# Side-chain substitutions in a minibinder against a bacterial ABM domain-containing protein

The target is a bacterial ABM domain-containing protein.

Target sequence: MYVVIFRAQIAQLDEDYSAMAQRLRDMALQEFGCLEFHALSEGDEEIALSYWRDLEAIKAWKAQTAHLLAQNTGRARWYGAYRVEIAEISRAYGWPASRPADA

Starting binder sequence: SFEMIEKKLKRMYEVLEEEVKEYGLDEEGLKYAAEYIQGLIKEARENGSVDLENAAKFLVFLIALVFVDDEEELERLQDALEKIVKE

The two are predicted to dock like this:
């Protein structure tokens, strides 16, 4: 299992950014096999975590994200800085326990 | 002027193409960069201006989305595009 960690300093946080971010999240979950997607913002900083079964799914979602963002001309002034990390999760645990059959 | 903006935007694409080919990167990002640049050219024609500095940053971001990236490659791309913006 893999996690994509996106950390960014938002230069312009507006309704267009929020709508795009929601659209990208929904695509990941509904169309590309993203298992979980969590985003939190504090001030002008955002952290987004997405969880994936394999690297090919991540690549496919990133390519579609690039395609969609390329169509958003002149309004893509959202990020001042960003960092993307992709990590393999070696161990995971939590409470309550995961329930994959409870879909 | 619109002609100057269009020329700079096209030159930014040429720099990206050169970097992608020189370092053996995935060329898929180039088609997204081309889409973005065509959209900016249309916006410049309609509105008379675009933010070329932001365009340079966003082009690097689009390329980063397609590749597994090295920070030095991203810096080289950003520096090359910033020179075009400032000339």
């Amino acid at each position: 299992m893999y996690v994509v960690i996106f950390r960014a300093q938002i230069a312009q946080l507006d309704e267009d950014y929020s709508a795009m971010a929601q659209r990208l999240r929904d695509m990941a979950l509904q169309e590309f096999g993203c298992l979980e997607f969590h985003a939190l913002s504090e001030g002008d900083e955002e952290i987004a975590l997405s969880y994936w079964r394999d690297l090919e799914a991540i690549k496919a979602w990133k390519a579609q994200t690039a395609h969609l963002l390329a169509q958003n001309t002149g309004r893509a002034r959202w990020y001042g800085a960003y960092r993307v990390e992709i990590a393999e999760i070696s161990r995971a645990y939590g409470w309550p326990a995961s329930r994959p059959a409870d879909a | 002027s619109f002609e100057m903006i269009e020329k700079k935007l096209k030159r930014m694409y040429e720099v990206l193409e050169e970097e992608v080919k020189e370092y053996g990167l995935d060329e898929e990002g180039l088609k997204y960069a081309a889409e973005y640049i065509q959209g900016l050219i249309k916006e410049a024609r309609e509105n008379g201006s675009v933010d070329l500095e932001n365009a340079a940053k966003f082009l690097v971001f689009l390329i980063a989305l397609v590749f597994v990236d090295d920070e030095e490659e991203l810096e080289r791309l950003q520096d090359a595009l910033e020179k075009i913006v400032k000339e």

Every structure and change in binding described here is computed, not measured.

## 1. F58->K + L62->I

In binder helix 3, F58 rests against target L69 and A76, and L62 against target A66 and A70. Predicted binding goes up, and this mutant becomes the parent sequence.

K58 still touches target L69 and hydrogen-bonds to the backbone of L69 and N72, while I62 lies against target L69 and A70. Lysine may fit because its hydrocarbon stem covers leucine while its amine reaches backbone carbonyls, although either substitution could supply the gain.

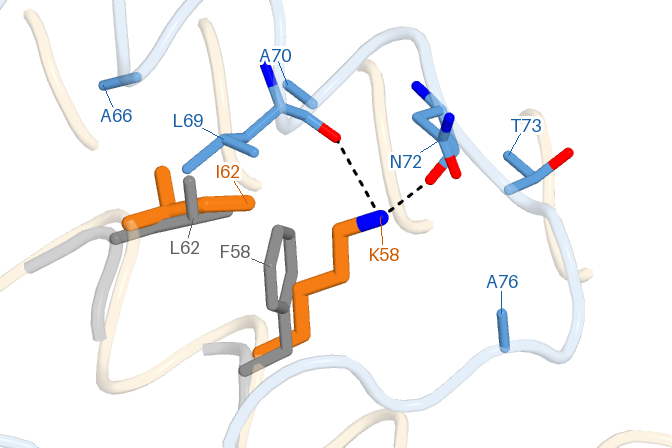
F58->K + L62->I beside target A66, L69, A70, N72 and A76, with old side chains gray, new ones orange and target residues blue. Dashes in these pictures mark polar contacts in a single prediction; the text counts only contacts that most of the models share.

## 2. E27->D + K58->F

Binder E27, in helix 2, has no lasting target contact, while K58 bonds to the backbone of target L69 and N72. Predicted affinity decreases relative to the parent sequence, which is kept.

F58 again meets target L69 and A76, but its ring cannot donate lysine's hydrogen bonds. Since D27 stays clear of the target, position 58 is the likelier cause.

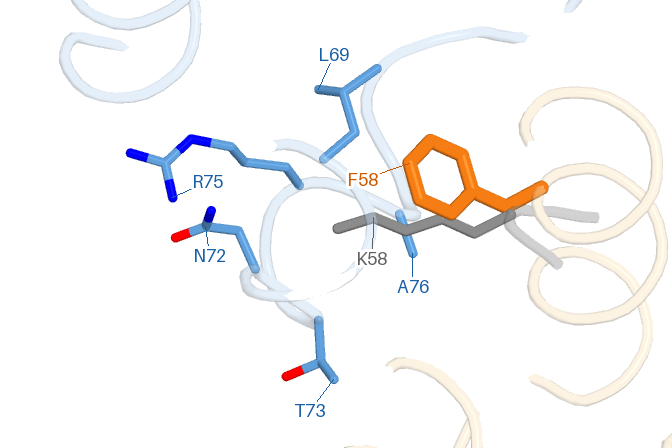
K58->F beside target L69, N72 and A76.

## 3. E19->K

E19 lies in binder helix 1 and does not engage the target. Introducing lysine leaves predicted binding about the same, and the substitution is not carried forward.

K19 finds no partner either. Contacts appear elsewhere, with target A70 and R75, but the charge reversal is probably too remote to matter.

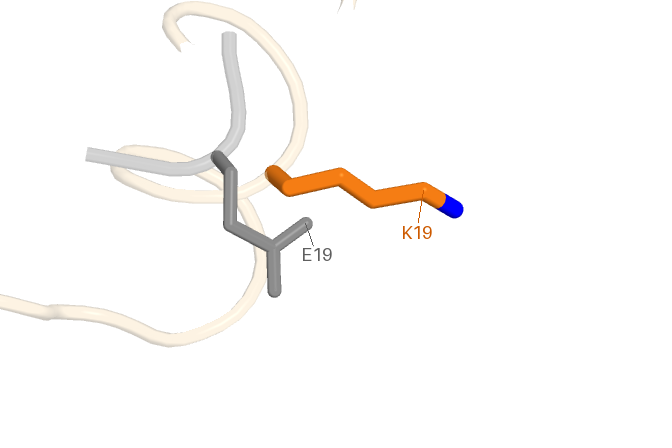
E19->K, with no target residue near enough to draw.

## 4. A64->M + L65->Y

In binder helix 3, A64 grazes target K62 and Y82, and L65 sits against target T65 and A66. The mutant's predicted binding trails far behind that of the parent sequence.

M64 holds no stable contact, Y65 shifts toward target K62 and V84, and binder E71 loses its salt bridge to target R83. The added bulk may force this end of the interface to rearrange.

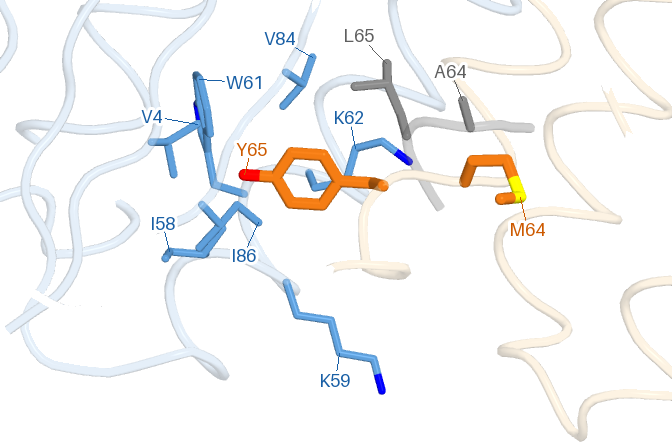
A64->M + L65->Y near target K59, W61, K62 and V84.

## 5. V60->P

Binder V60, within helix 3, only brushes target Y82. Swapped into the parent sequence, proline impairs predicted binding and is dropped.

P60 brushes the same residue, so the contacts do not explain the loss. Proline lacks the backbone amide hydrogen that a helix uses, and may unsettle the one carrying binder K58, F61 and L65.

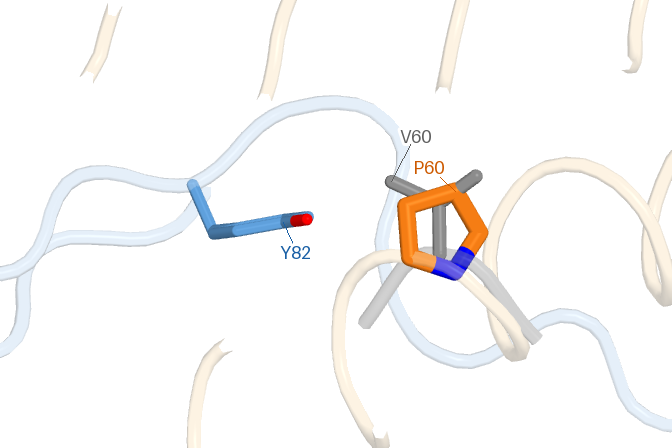
V60->P beside target Y82.

## 6. S49->G + F67->D

Neither S49, in a binder loop, nor F67, in helix 3, touches the target consistently. Together the substitutions give a greatly improved predicted affinity, and both enter the parent sequence.

The G49 backbone hydrogen-bonds to target R75, and binder E53 gains a salt bridge to target R77. Glycine's flexibility may let the loop turn toward the target. D67 makes no lasting contact, but an indirect contribution remains possible.

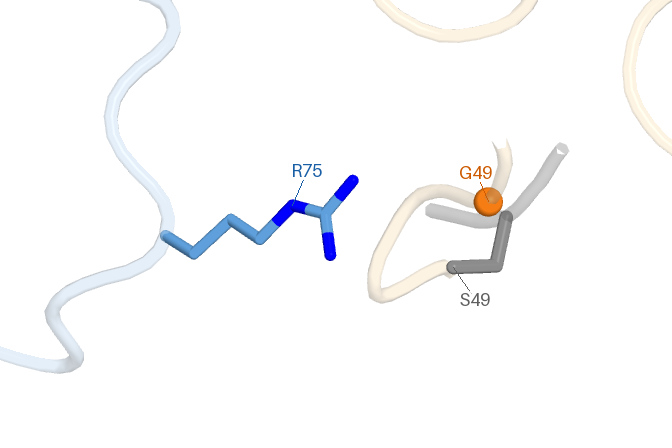
S49->G beside target R75.

## 7. L81->A

Binder L81, in helix 4, has no regular contact with the target. Computed binding goes up, and A81 is carried forward.

A81 does not engage the target either. However, binder N54 now leans on target W78 and bonds to the backbone of A76 and W78. Binder D51 and E53 lose their salt bridges to target R77, and binder E35 its hydrogen bond to target H67. The smaller side chain may let the helices settle differently, but no direct contact explains the gain.

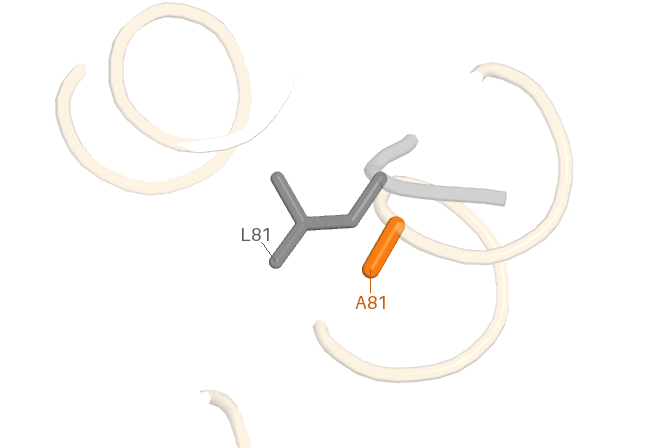
L81->A, with no target residue near enough to draw.

## 8. Y32->F + L65->E

Y32, in binder helix 2, covers target A66 and H67, while L65 meets target K62, T65 and A66. Modelled affinity decreases sharply from that of the parent sequence.

F32 keeps tyrosine's contacts. E65 forms a salt bridge with target K62 but leaves T65 and A66. An ion pair probably cannot repay the lost nonpolar packing, though the missing hydroxyl at binder position 32 may also count.

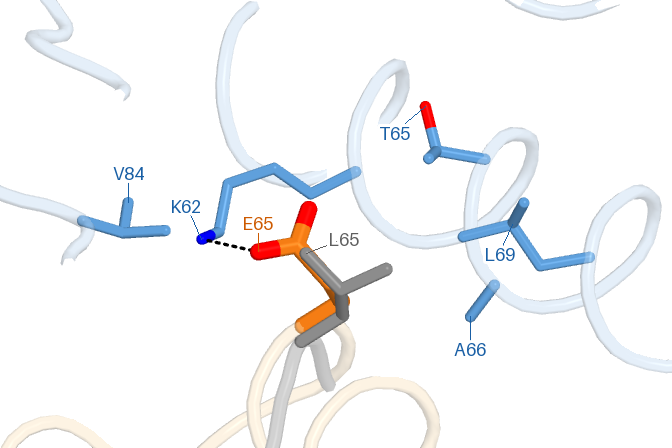
L65->E beside target K62, T65 and A66.

## 9. N54->Q + F61->L

In binder helix 3, N54 bonds to the backbone of target A76 and W78, and F61 nestles among target F6, L69, W78, Y79 and Y82. Introducing the pair greatly lowers predicted binding, so neither is kept.

Q54 touches target R77 but makes no backbone bonds, and L61 no longer reaches target F6 or W78. Glutamine may be too long to position its amide, and leucine too small to fill the aromatic cluster.

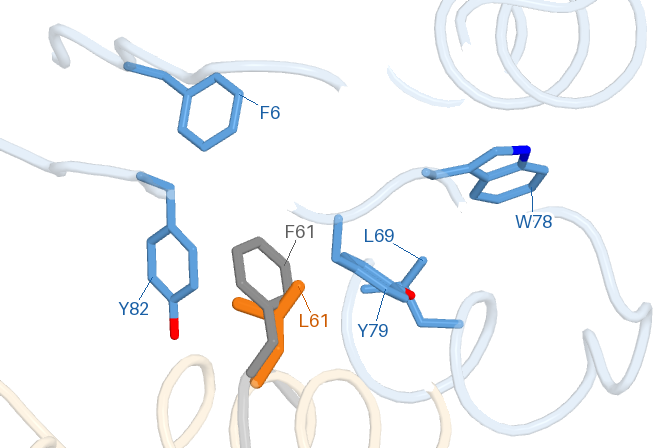
F61->L among target F6, L69, W78, Y79 and Y82.

## 10. G49->S + K58->F

Binder G49 bonds to target R75, while K58 bonds to the backbone of target L69 and N72 and lies along W78. The mutant's computed binding falls far short of the parent sequence's.

S49 lets go of target R75, and F58 contacts target L69, A76 and W78 without hydrogen bonds. The drop exceeds that in mutant 2, hinting that glycine matters too, although the backgrounds differ.

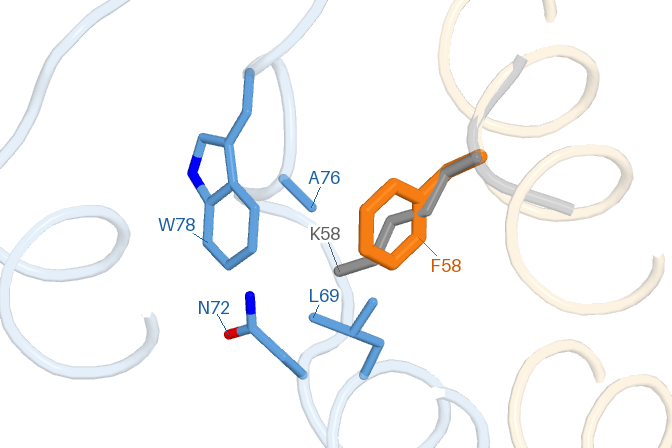
K58->F beside target L69, N72, A76 and W78.

## 11. E35->D + L74->H

E35, in binder helix 2, skims target H67, A70 and Q71, while L74, in helix 4, rests on target Y82. Placed in the parent sequence, the substitutions impair predicted binding and are discarded.

D35 skims only target A70. H74 stays against target Y82 and adds a hydrogen bond, but binder N54 and K57 lose hold of target W78. The new bond may not cover the cost of removing a polar histidine from water.

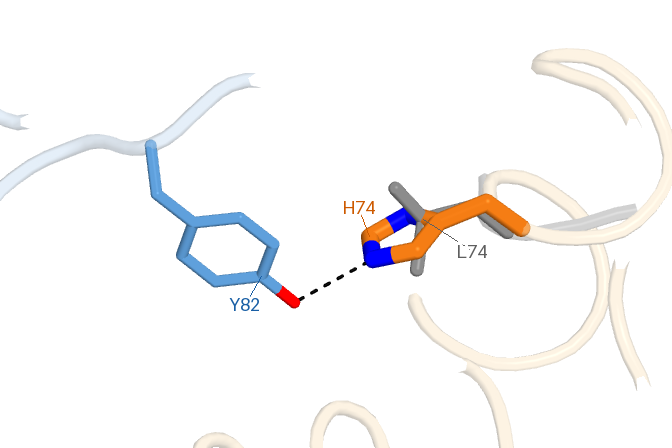
L74->H beside target Y82.

## 12. E43->L + K58->R

E43, in binder helix 2, forms a salt bridge with target R75, and K58 engages target L69, N72 and W78. These substitutions give a weaker predicted affinity, and the parent sequence stands.

L43 only grazes target T73 and R75. R58 bonds to the backbone of target N72 and A76 but leaves L69. Either the lost charge pairing or arginine's different reach could be responsible.

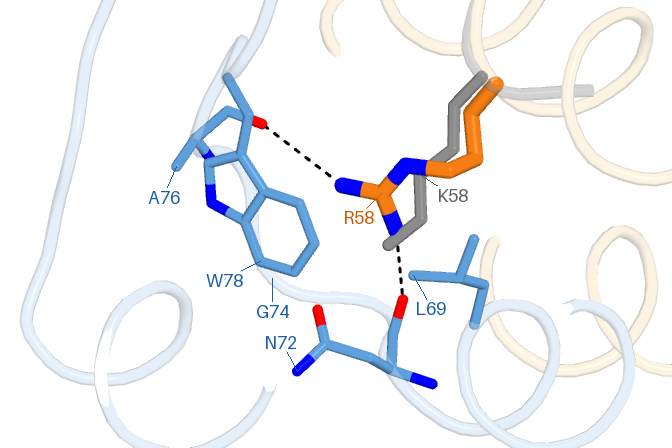
K58->R beside target L69, N72, A76 and W78.

## 13. Y32->E + K58->R

Binder Y32 lies over target A66 and H67, and K58 spans target L69, N72 and W78. Predicted binding goes down steeply, and the mutant is set aside.

E32 retains tyrosine's neighbors and hydrogen-bonds to target H67. R58 bonds to target N72 and A76 but no longer lies against L69 or W78. The new polar contacts seem a poor exchange for an aromatic ring and lysine's packing.

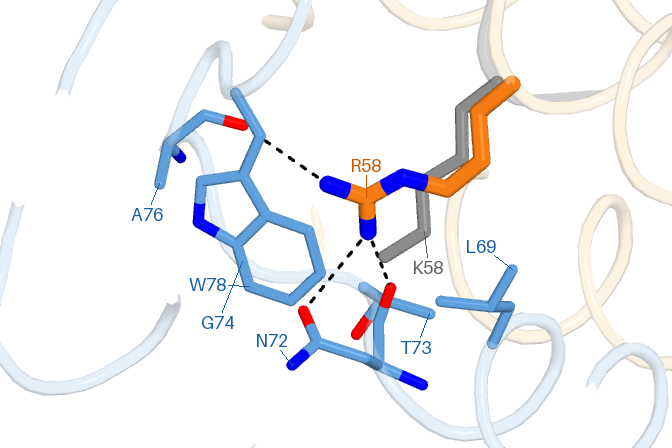
K58->R near target L69, N72, T73, A76 and W78.

## 14. Y32->K + K58->Y

In the parent sequence, Y32 meets target A66 and H67, and K58 bonds to the backbone of target L69 and N72. Against that reference, predicted affinity decreases greatly.

Neither new residue can be placed reliably, so contacts offer no explanation. Losing both the ring at position 32 and the amine at position 58 is a plausible but uncertain cause.

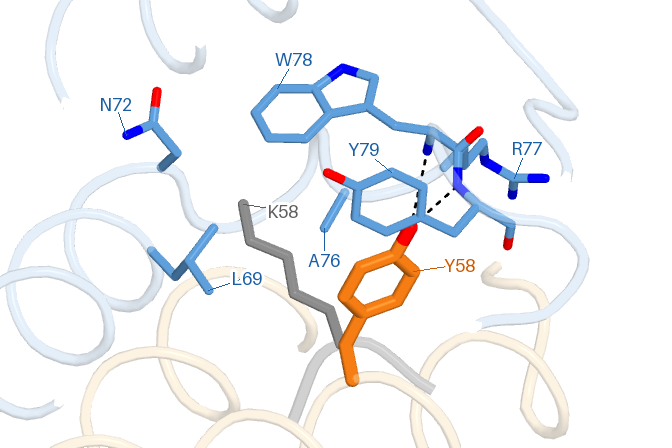
K58->Y near target L69, N72, A76 and W78.

## 15. E28->Q + Y36->Q

In binder helix 2, E28 lightly touches target A63, and Y36 covers target A70 and T73. Introducing the glutamines is expected to lower binding substantially, and neither is retained.

Q28 has no persistent contact, and Q36 reaches only target A70. Binder L40 also parts from target T73, and binder G49 from target R75. Tyrosine's broad ring may help seat this whole edge of the interface.

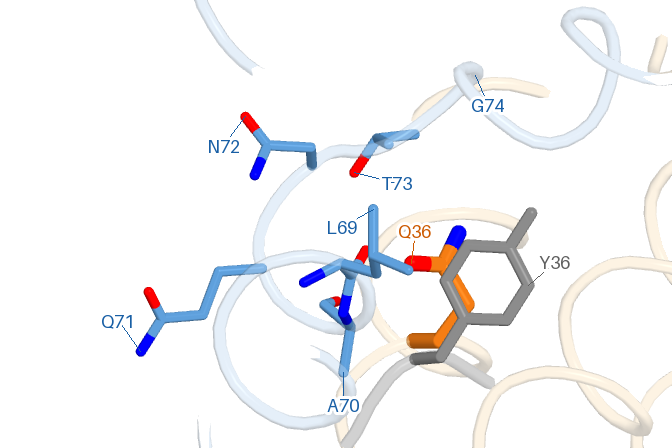
Y36->Q beside target A70, Q71 and T73.

## 16. Y32->A + F61->L

Binder Y32 contacts target A66 and H67, while F61 sits among target F6, L69, W78, Y79 and Y82. The mutant's modelled binding lags far behind that of the parent sequence.

A32 keeps the same neighbors with a much smaller side chain, and L61 retains only target L69 and Y82. Both substitutions probably bury less surface, and their effects cannot be separated.

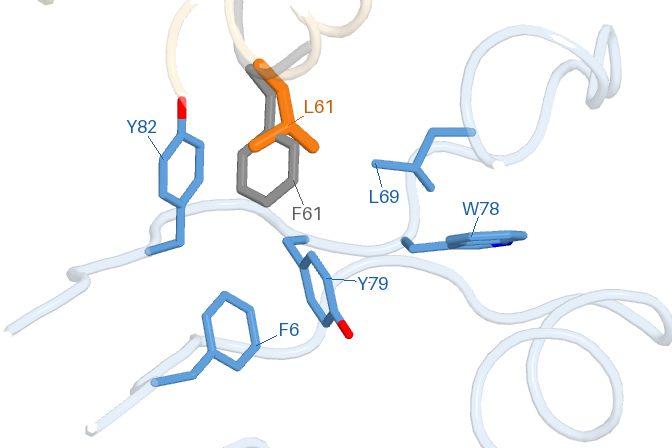
F61->L among target F6, L69, W78, Y79 and Y82.

## The resulting design

Mutant 7 is the best overall, carrying S49->G + K58 and I62 from the first mutant, together with F67->D + L81->A. Its interface is confidently modelled, and its predicted binding is far better than that of the starting design.

Final binder sequence: SFEMIEKKLKRMYEVLEEEVKEYGLDEEGLKYAAEYIQGLIKEARENGGVDLENAAKKLVFIIALVDVDDEEELERLQDAAEKIVKE

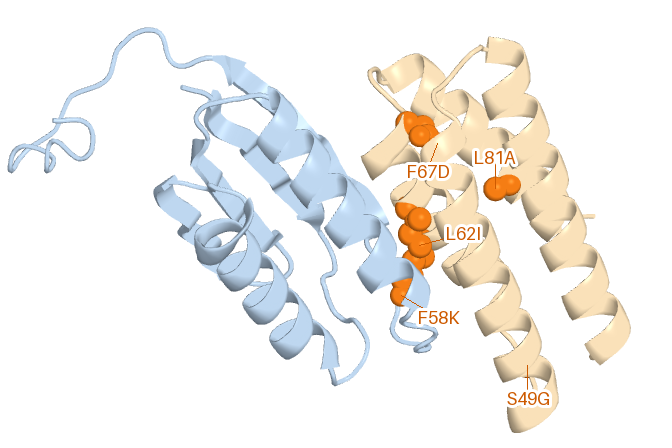
The final complex, with the target pale blue, the binder pale orange and side chains that differ from the start as orange spheres.

## What this target wants from a binder

The predictions favor a binder whose helix 3 combines nonpolar packing with hydrogen bonds to the target backbone. Binder F61 fills the aromatic cluster around target W78, Y79 and Y82, while the aliphatic I62 and L65 cover the target helix from K62 to A70. Lysine at binder position 58 and a short amide at 54 reach the target backbone between L69 and W78.

Around this core, the favored design has tyrosines at binder positions 32 and 36, leucine at 74, and acids at 43 and 71 facing target R75 and R83. Glycine at 49 brings the loop backbone to target R75. Alanine at 81 appears to help indirectly, and is the only gain isolated by a single substitution; most other preferences are inferred from pairs.

The predictions argue against proline within helix 3, extra bulk or charge at binder position 65, aromatics or arginine at 58, and removing the rings at 32, 36 or 61. They also tend to disfavor a new hydrogen bond or salt bridge when it comes at the cost of existing packing.